Substitutions in a nanobody directed against ribosomal protein bS20

The site on small ribosomal subunit protein bS20 from Candidatus Dojkabacteria posed a problem of gripping small side chains. It consisted of helical segments and a short loop, rich in alanine, serine and threonine and interspersed with charged residues, so a binder had little bulky hydrophobic surface to bury. All structures here were computed, and the effect of each change on binding was likewise calculated rather than measured.

Target sequence: MANTTSAKKAVRVSERRRSVNTRVSNSFKQARKAVTDAISAGDVKTAKSSLPKAYSQIDMAAKKGVIHKNTASRYKSRLSAKVKSAEATA

Starting nanobody: QVQLQESGGGLVQAGGSLRLSCAASGSISSIDTMGWYRQAPGKEREFVAAIFRAGSPYYADSVKGRFTISRDNAKNTVYLQMNSLKPEDTAVYYCAVRLTDNLVRAYWGQGTQVTVSS

Here is the predicted structure of the unmutated complex.
């Protein structure tokens, strides 16, 4: 006979895992947005100072499997290029 | 070409308020982003605030809660309401705009002096 306690535990574990993945996904997206918003506003200094946190959150997302490591590398490269371009035109 | 006319600077006591204005004129298609920068003696020019065409404001951390940016698209004018002014806000304030047809190019004003005495 199926164990209803095990079924309840499995649901709880799945909900925690989804919550963590959502938090990790939101965190890296927010960190990326902080850099791109600063660039769009013309706040190059803040865009530069926000890069380390964005890199850290992108790398964490890859570590947790929210994004692939190749995607993480591409995101970091594109952010760095956008900041460098903004510095050149400022 | 685009001309920017800043106004509203002056001398004010700490805790006081000033309102800066910047009107854009000339051969303008449409203004996308309008903003303010400042440069204190001996310091690098720093970003203060910007406002996008849709009206979304963006502030430097050092001015959040004290400064309010707004724009009047019909007049091509941006405003900076500066409240609770501190001596650290003393600087030349520069207006900058970006047009919708070239978002990477900024046009700059000549600056207006703001002096906050303690």
């Amino acid at each position: 006979m199926a164990n209803t306690t095990s079924a309840k535990k499995a649901v709880r574990v799945s909900e925690r895992r989804r919550s963590v993945n959502t938090r990790v996904s939101n965190s890296f997206k927010q960190a990326r947005k902080a850099v791109t918003d600063a660039i769009s506003a013309g706040d190059v200094k803040t865009a530069k100072s926000s890069l380390p946190k964005a890199y850290s959150q992108i790398d964490m997302a890859a570590k947790k499997g929210v994004i692939h490591k190749n995607t993480a590398s591409r995101y970091k490269s594109r952010l760095s290029a956008k900041v460098k371009s903004a510095e050149a035109t400022a | 070409q685009v001309q920017l006319q800043e106004s509203g600077g002056g001398l004010v006591q700490a805790g006081g308020s000033l309102r800066l204005s910047c009107a854009a004129s000339g051969s303008i298609s449409s203004i996308d982003t309008m903003g303010w920068y400042r440069q204190a003696p001996g310091k690098e020019r720093e970003f203060v605030a910007a406002i996008f065409r849709a009206g979304s404001p963006y502030y430097a951390d050092s001015v959040k809660g004290r400064f309010t940016i707004s724009r009047d698209n019909a007049k091509n004018t941006v405003y900076l309401q500066m409240n609770s002014l501190k001596p650290e806000d003393t600087a030349v304030y520069y207006c900058a705009v970006r047009l919708t047809d070239n978002l990477v190019r900024a046009y700059w004003g000549q600056g207006t002096q703001v002096t906050v005495s303690s």

Numbering is sequential along each chain, with no antibody scheme applied, and residues belong to the nanobody unless marked as the target's. Initially, framework Y37 hydrogen-bonded to the backbone of target G42, while F47, A50, F52 and Y58 gathered around target A41. Y58 also hydrogen-bonded to target D43. Each candidate was made from and compared with the working design, the best so far.

(1) The first substitution, D32E, lengthened an acidic CDR1 residue that had no stable contact with the target. Predicted affinity increased, and this candidate became the working design. E32 made no lasting contact either, but T33 now lay against target A41 and V104 against target A86. Any benefit was probably indirect.

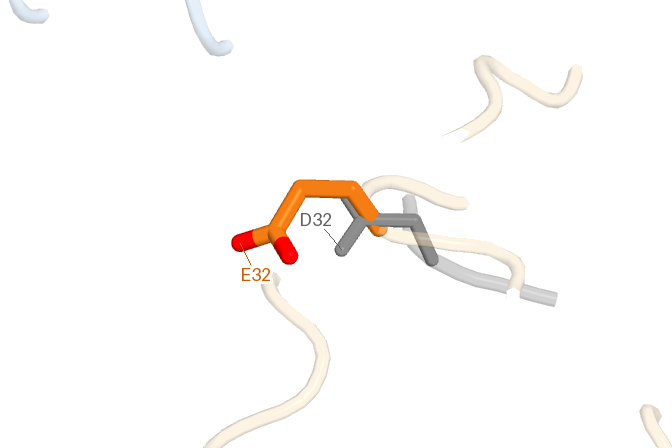
D32E, with no target residue near enough to draw; close-ups show the old side chain in gray, the new in orange and target residues in blue. Only one of the repeated predictions is pictured each time, with dashes for its possible hydrogen bonds; some don't hold up in repeat predictions, and the text doesn't count them.

(2) F52V replaced the CDR2 ring that rested on target S40 and A41. Predicted affinity was far lower, and the substitution was dropped. The complex could not be modelled with confidence. Valine, short and branched near the backbone, may have been unable to cover the same helical surface.

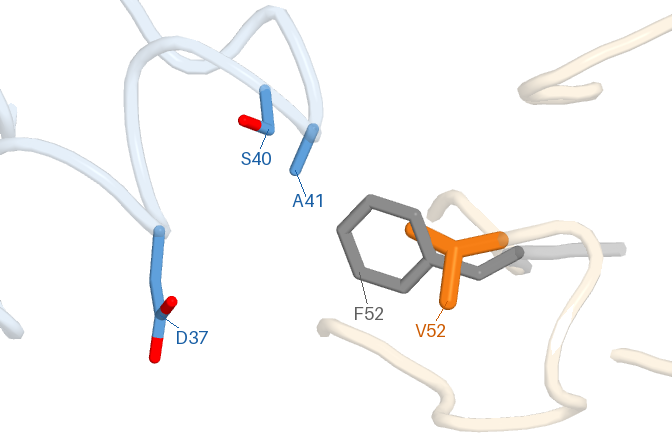
F52V laid onto the earlier design's pose, with target D37, S40 and A41.

(3) In CDR3, L103 only grazed target S40 and was exchanged for its isomer in L103I. The modelled interaction got stronger, so isoleucine was kept. I103 settled against target S40 and F52 reached target D37, although T33 left target A41. Branching nearer the backbone may have placed carbon closer to the small serine.

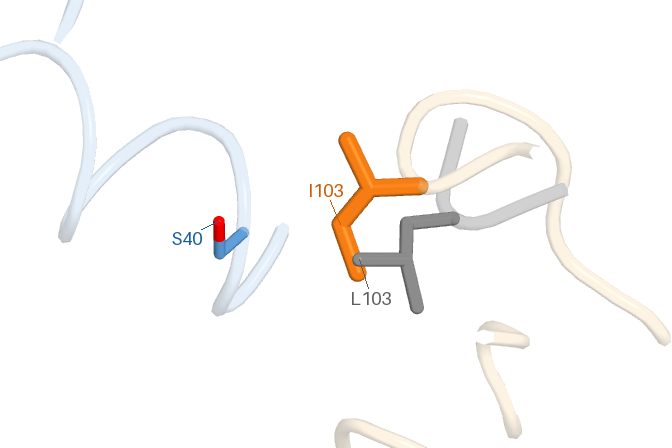
L103I beside target S40.

(4) V104G removed a CDR3 side chain from a residue that leaned on target A86 and hydrogen-bonded through its backbone to target T89. The change was predicted to be harmful, and valine stayed. G104 merely brushed target T89, and F52 lost target D37. Glycine probably both gave up nonpolar contact and loosened the loop.

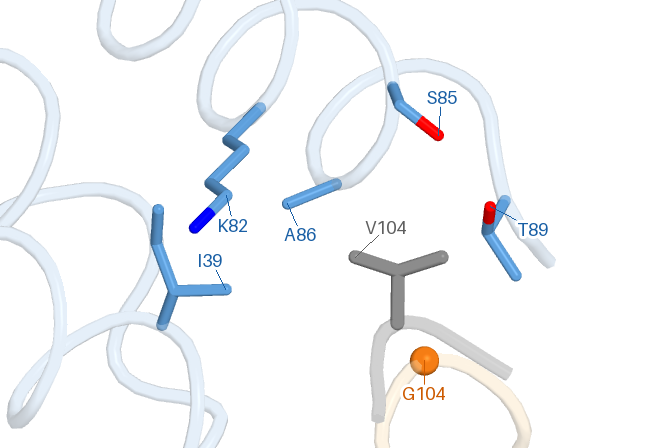
V104G with target I39, S85, A86 and T89.

(5) This candidate combined F52L, where the ring covered target D37, S40 and A41, with I103V, at the contact with target S40. Predicted affinity was higher, and both were carried forward. The smaller side chains kept those partners. T33 now packed against target S40 and A41, and framework D61 formed a salt bridge with target K45. Meanwhile, Y37 lost its packing on target G42, F47 its packing on target A41, and Y58 its hydrogen bond to target D43. The nanobody may have seated differently, but neither substitution could be credited alone.

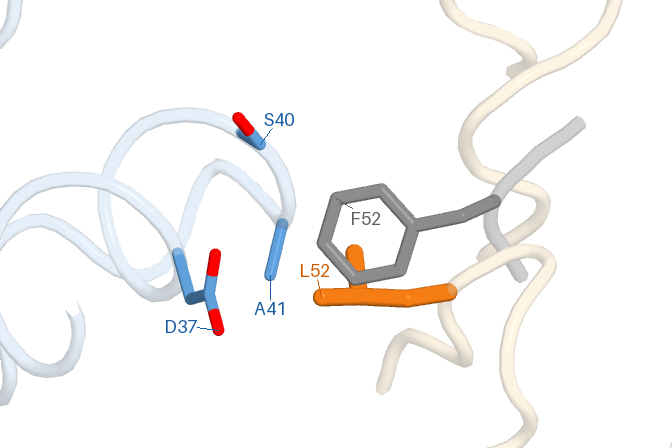
F52L against target D37, S40 and A41.

(6) I28T and T33S were made together in CDR1. I28 had no persistent contact, whereas T33 touched target S40 and A41 and hydrogen-bonded to the backbone of the former. Predicted affinity increased, making this the working design. T28 stayed off the target, and S33 kept the hydrogen bond without the packing. In CDR3, R98 met target G42, and V104 engaged target A86 and T89. Losing a methyl group may have eased the approach of CDR3, although the two effects were not separated.

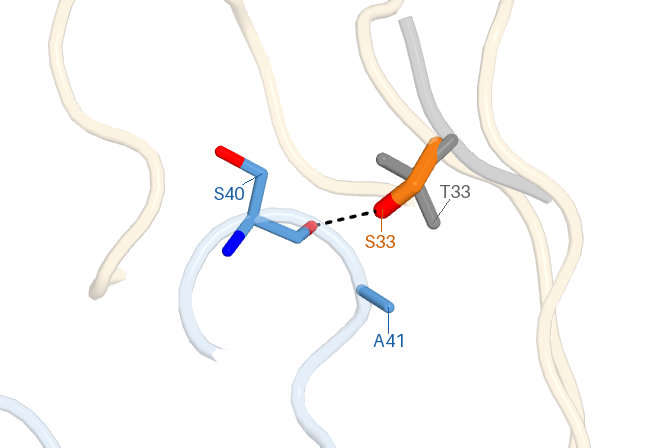
T33S next to target S40 and A41.

(7) L99Y altered a CDR3 residue without a stable contact, and V104L enlarged the residue holding target A86 and T89. The pair was predicted to be harmless but offered no gain and was not adopted. Y99 found no partner. L104 spanned target S85 and A86 but lacked the backbone hydrogen bond to target T89, so added packing may have offset the lost bond.

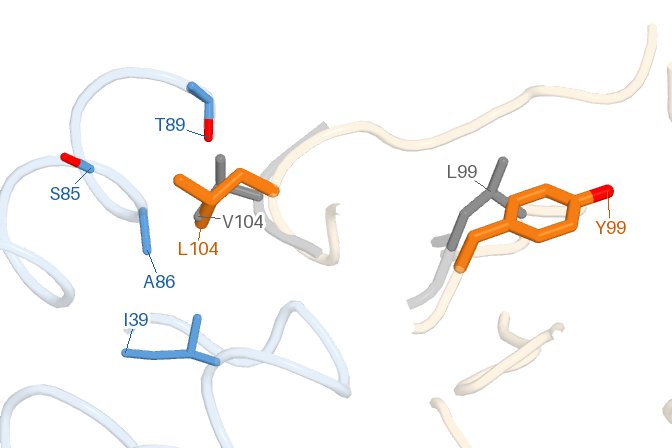
V104L and L99Y with target I39, S85, A86 and T89.

(8) R98Q neutralized the residue lying on target G42, while V103T put a hydroxyl in place of a methyl at the contact with target S40. The modelled interaction got weaker, and neither was retained. Q98 only skimmed target residues 39 to 42, T103 disengaged, and V104 lost its hydrogen bond, although Y58 gained target T46. Reduced reach at 98 or added polarity at 103 could have loosened CDR3.

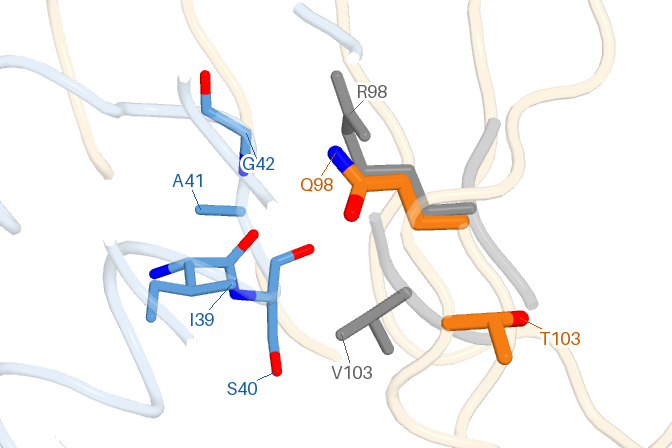
R98Q and V103T near target I39, S40, A41 and G42.

(9) L52R and Y58G changed two CDR2 residues. L52 covered target D37, S40 and A41, and Y58 covered target D37, A38, A41 and D43. Predicted affinity decreased sharply, and the pair was discarded. R52 kept leucine's partners and formed a salt bridge with target D37, but approached the like charge of target K33. G58 made no lasting contact, and the D61 salt bridge disappeared. Removal of the ring, repulsion or both probably outweighed the new ion pair.

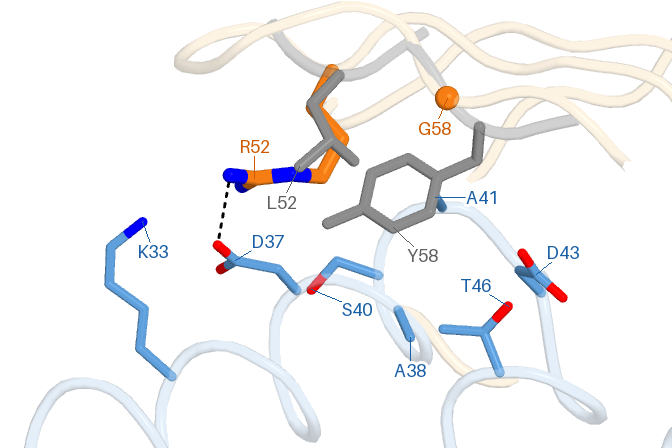
L52R and Y58G with target K33, D37, A38, S40, A41 and D43.

(10) R98E reversed the charge beside target G42, and V104P introduced proline at the contact with target A86 and T89. Predicted affinity was much lower, leaving the working design unchanged. The nanobody shifted, both new residues made only glancing contacts, and V103 left target S40. Proline has no backbone NH and constrains a loop, while glutamate may have suited the acidic neighbourhood poorly; either could have contributed.

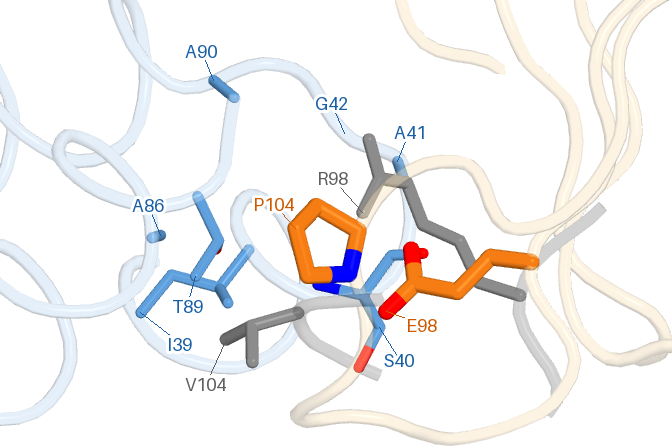
V104P and R98E with target S40, G42, A86 and T89.

(11) Two nonpolar residues were made polar: L52N at target D37, S40 and A41, and V104T at target A86 and T89. The combination was predicted to be very harmful and was set aside. T104, shaped like valine, preserved both the packing and the hydrogen bond, whereas N52 had no stable contact. This pointed toward position 52 without isolating it.

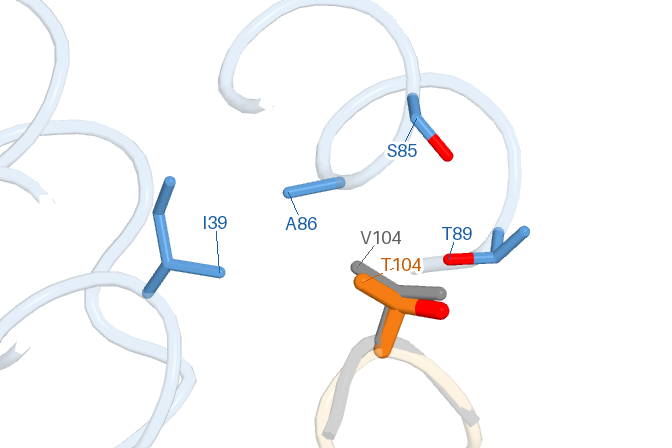
V104T with target I39, S85, A86 and T89.

(12) P57T replaced a CDR2 proline that did not steadily touch the target. Predicted affinity was essentially unchanged, and proline remained. T57 also stayed clear, while neighbouring Y58 added target T46. The proline's rigidity appeared dispensable.

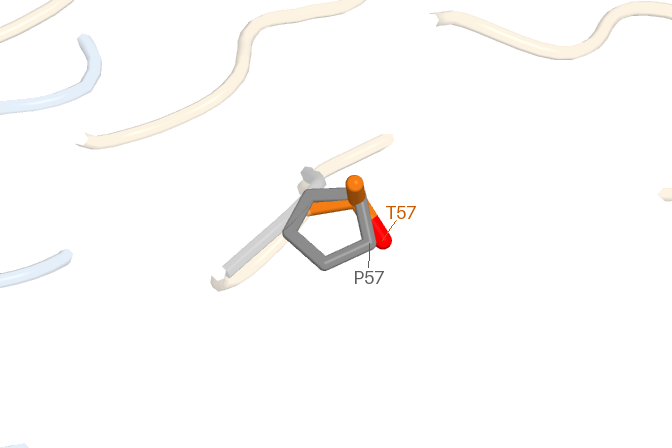
P57T, with no target residue near enough to draw.

(13) Y58R put a flexible cation in place of the ring spread over target D37, A38, A41 and D43. Predicted affinity decreased, and tyrosine was retained. R58 touched only target A38 and paired with neither aspartate. Y37 regained packing on target G42, but the D61 salt bridge was lost. Broad coverage seemed to matter more here than complementary charge.

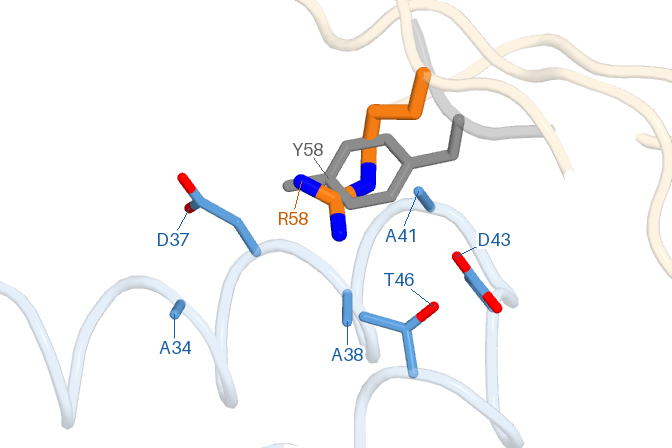
Y58R with target D37, A38, A41 and D43.

(14) Y58V placed a small hydrophobic residue over the same four target residues. The modelled interaction got weaker, so this candidate was not pursued. V58 reached only target A41. Y37 again packed against target G42, but the D61 salt bridge and V104 hydrogen bond were lost. Hydrophobicity apparently could not replace the ring's breadth.

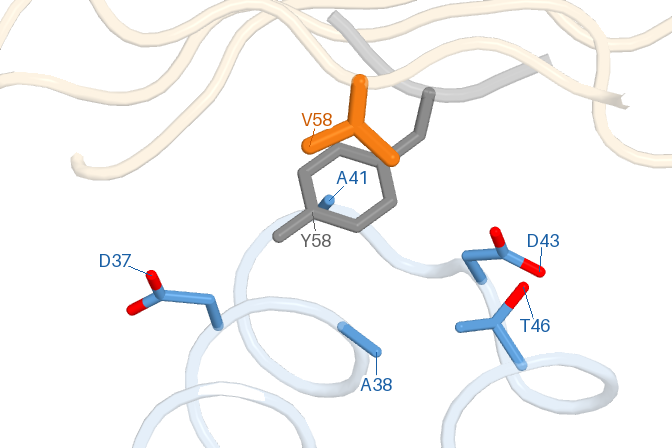
Y58V with target D37, A38, A41 and D43.

(15) A50V enlarged a CDR2 residue facing target A41, and Y58F removed the hydroxyl from the ring over target D37, A38, A41 and D43. Predicted affinity was lower, and both were rejected. Each new residue kept its predecessor's partners, so the contacts did not explain the decline. Crowding at 50 and loss of the hydroxyl both remained possible causes.

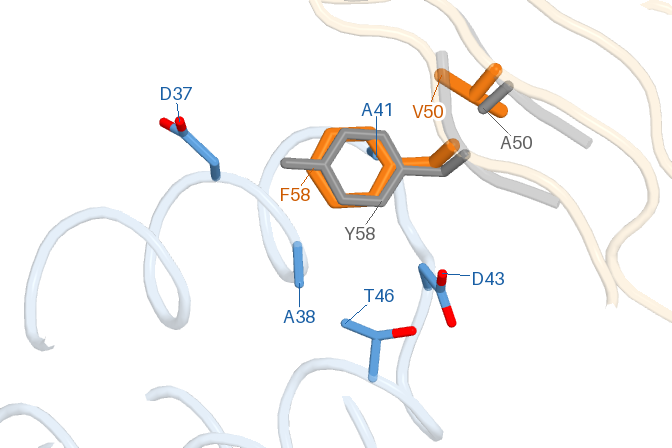
Y58F and A50V with target D37, A38, A41 and D43.

(16) L52P substituted proline for the leucine on target D37, S40 and A41. The modelled interaction got far weaker, and leucine stayed. No reliable binding arrangement emerged. Proline probably lacked the necessary reach and may also have distorted CDR2.

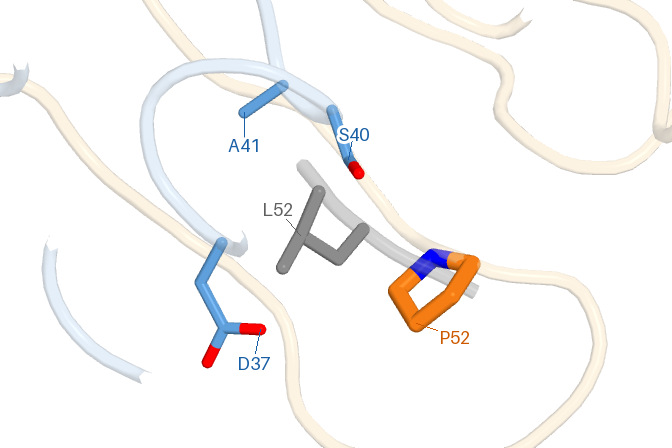
L52P with target D37, S40 and A41.

(17) L52N, again at target D37, S40 and A41, was paired with Y59F, at a CDR2 residue that marginally contacted target D43. Predicted affinity decreased, and the working design stood. F59 remained peripheral, and N52 once more lost its hold. Both asparagine candidates thus implicated lost packing at 52, although the contacts did not explain why this decline was smaller than that of candidate 11.

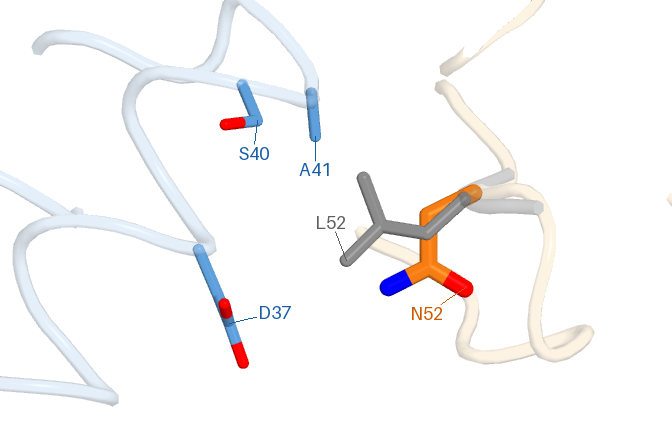
L52N with target D37, S40 and A41.

The best design overall was candidate 6, carrying I28T, D32E, T33S, F52L and L103V. Its predicted affinity was far higher than that of the starting nanobody, and its interface was modelled with confidence.

Final nanobody: QVQLQESGGGLVQAGGSLRLSCAASGSTSSIESMGWYRQAPGKEREFVAAILRAGSPYYADSVKGRFTISRDNAKNTVYLQMNSLKPEDTAVYYCAVRLTDNVVRAYWGQGTQVTVSS

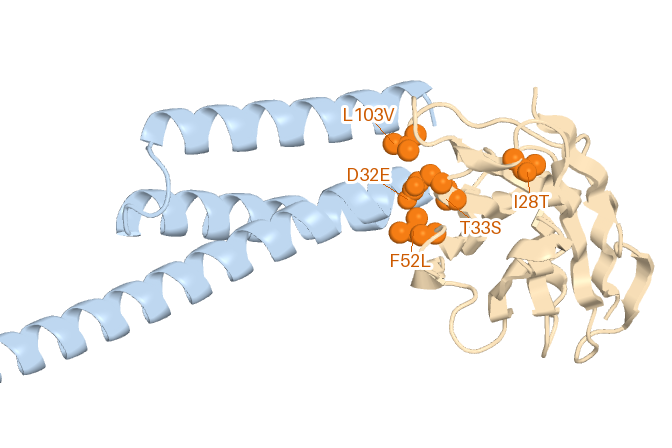
The final complex, with the target in pale blue, the nanobody in pale orange and side chains differing from the start as orange spheres.

The predictions favored broad side-chain coverage of target residues 37 to 43, centred on A41. This came from leucine at 52, with its nonpolar reach, and the tyrosine ring at 58, alongside a small alanine at 50 and F47 over target G42 and D43. In CDR3, the favored arrangement had R98 against target G42, a branched aliphatic residue at 103 against target S40, and valine at 104 against target A86, with its backbone bonded to target T89. Polar anchors comprised hydrogen bonds from S33 and Y37 to the backbone of target S40 and G42, respectively, and the salt bridge from D61 to target K45.

The predictions disfavored valine or proline at 52, valine or arginine at 58, and glycine at 104. Asparagine at 52, replacements for R98, threonine at 103 and proline at 104 also fared poorly, though only in combinations. Neither candidate that placed arginine near the target's aspartates was predicted to help, and the models gave more support to preserving close packing than to adding charge.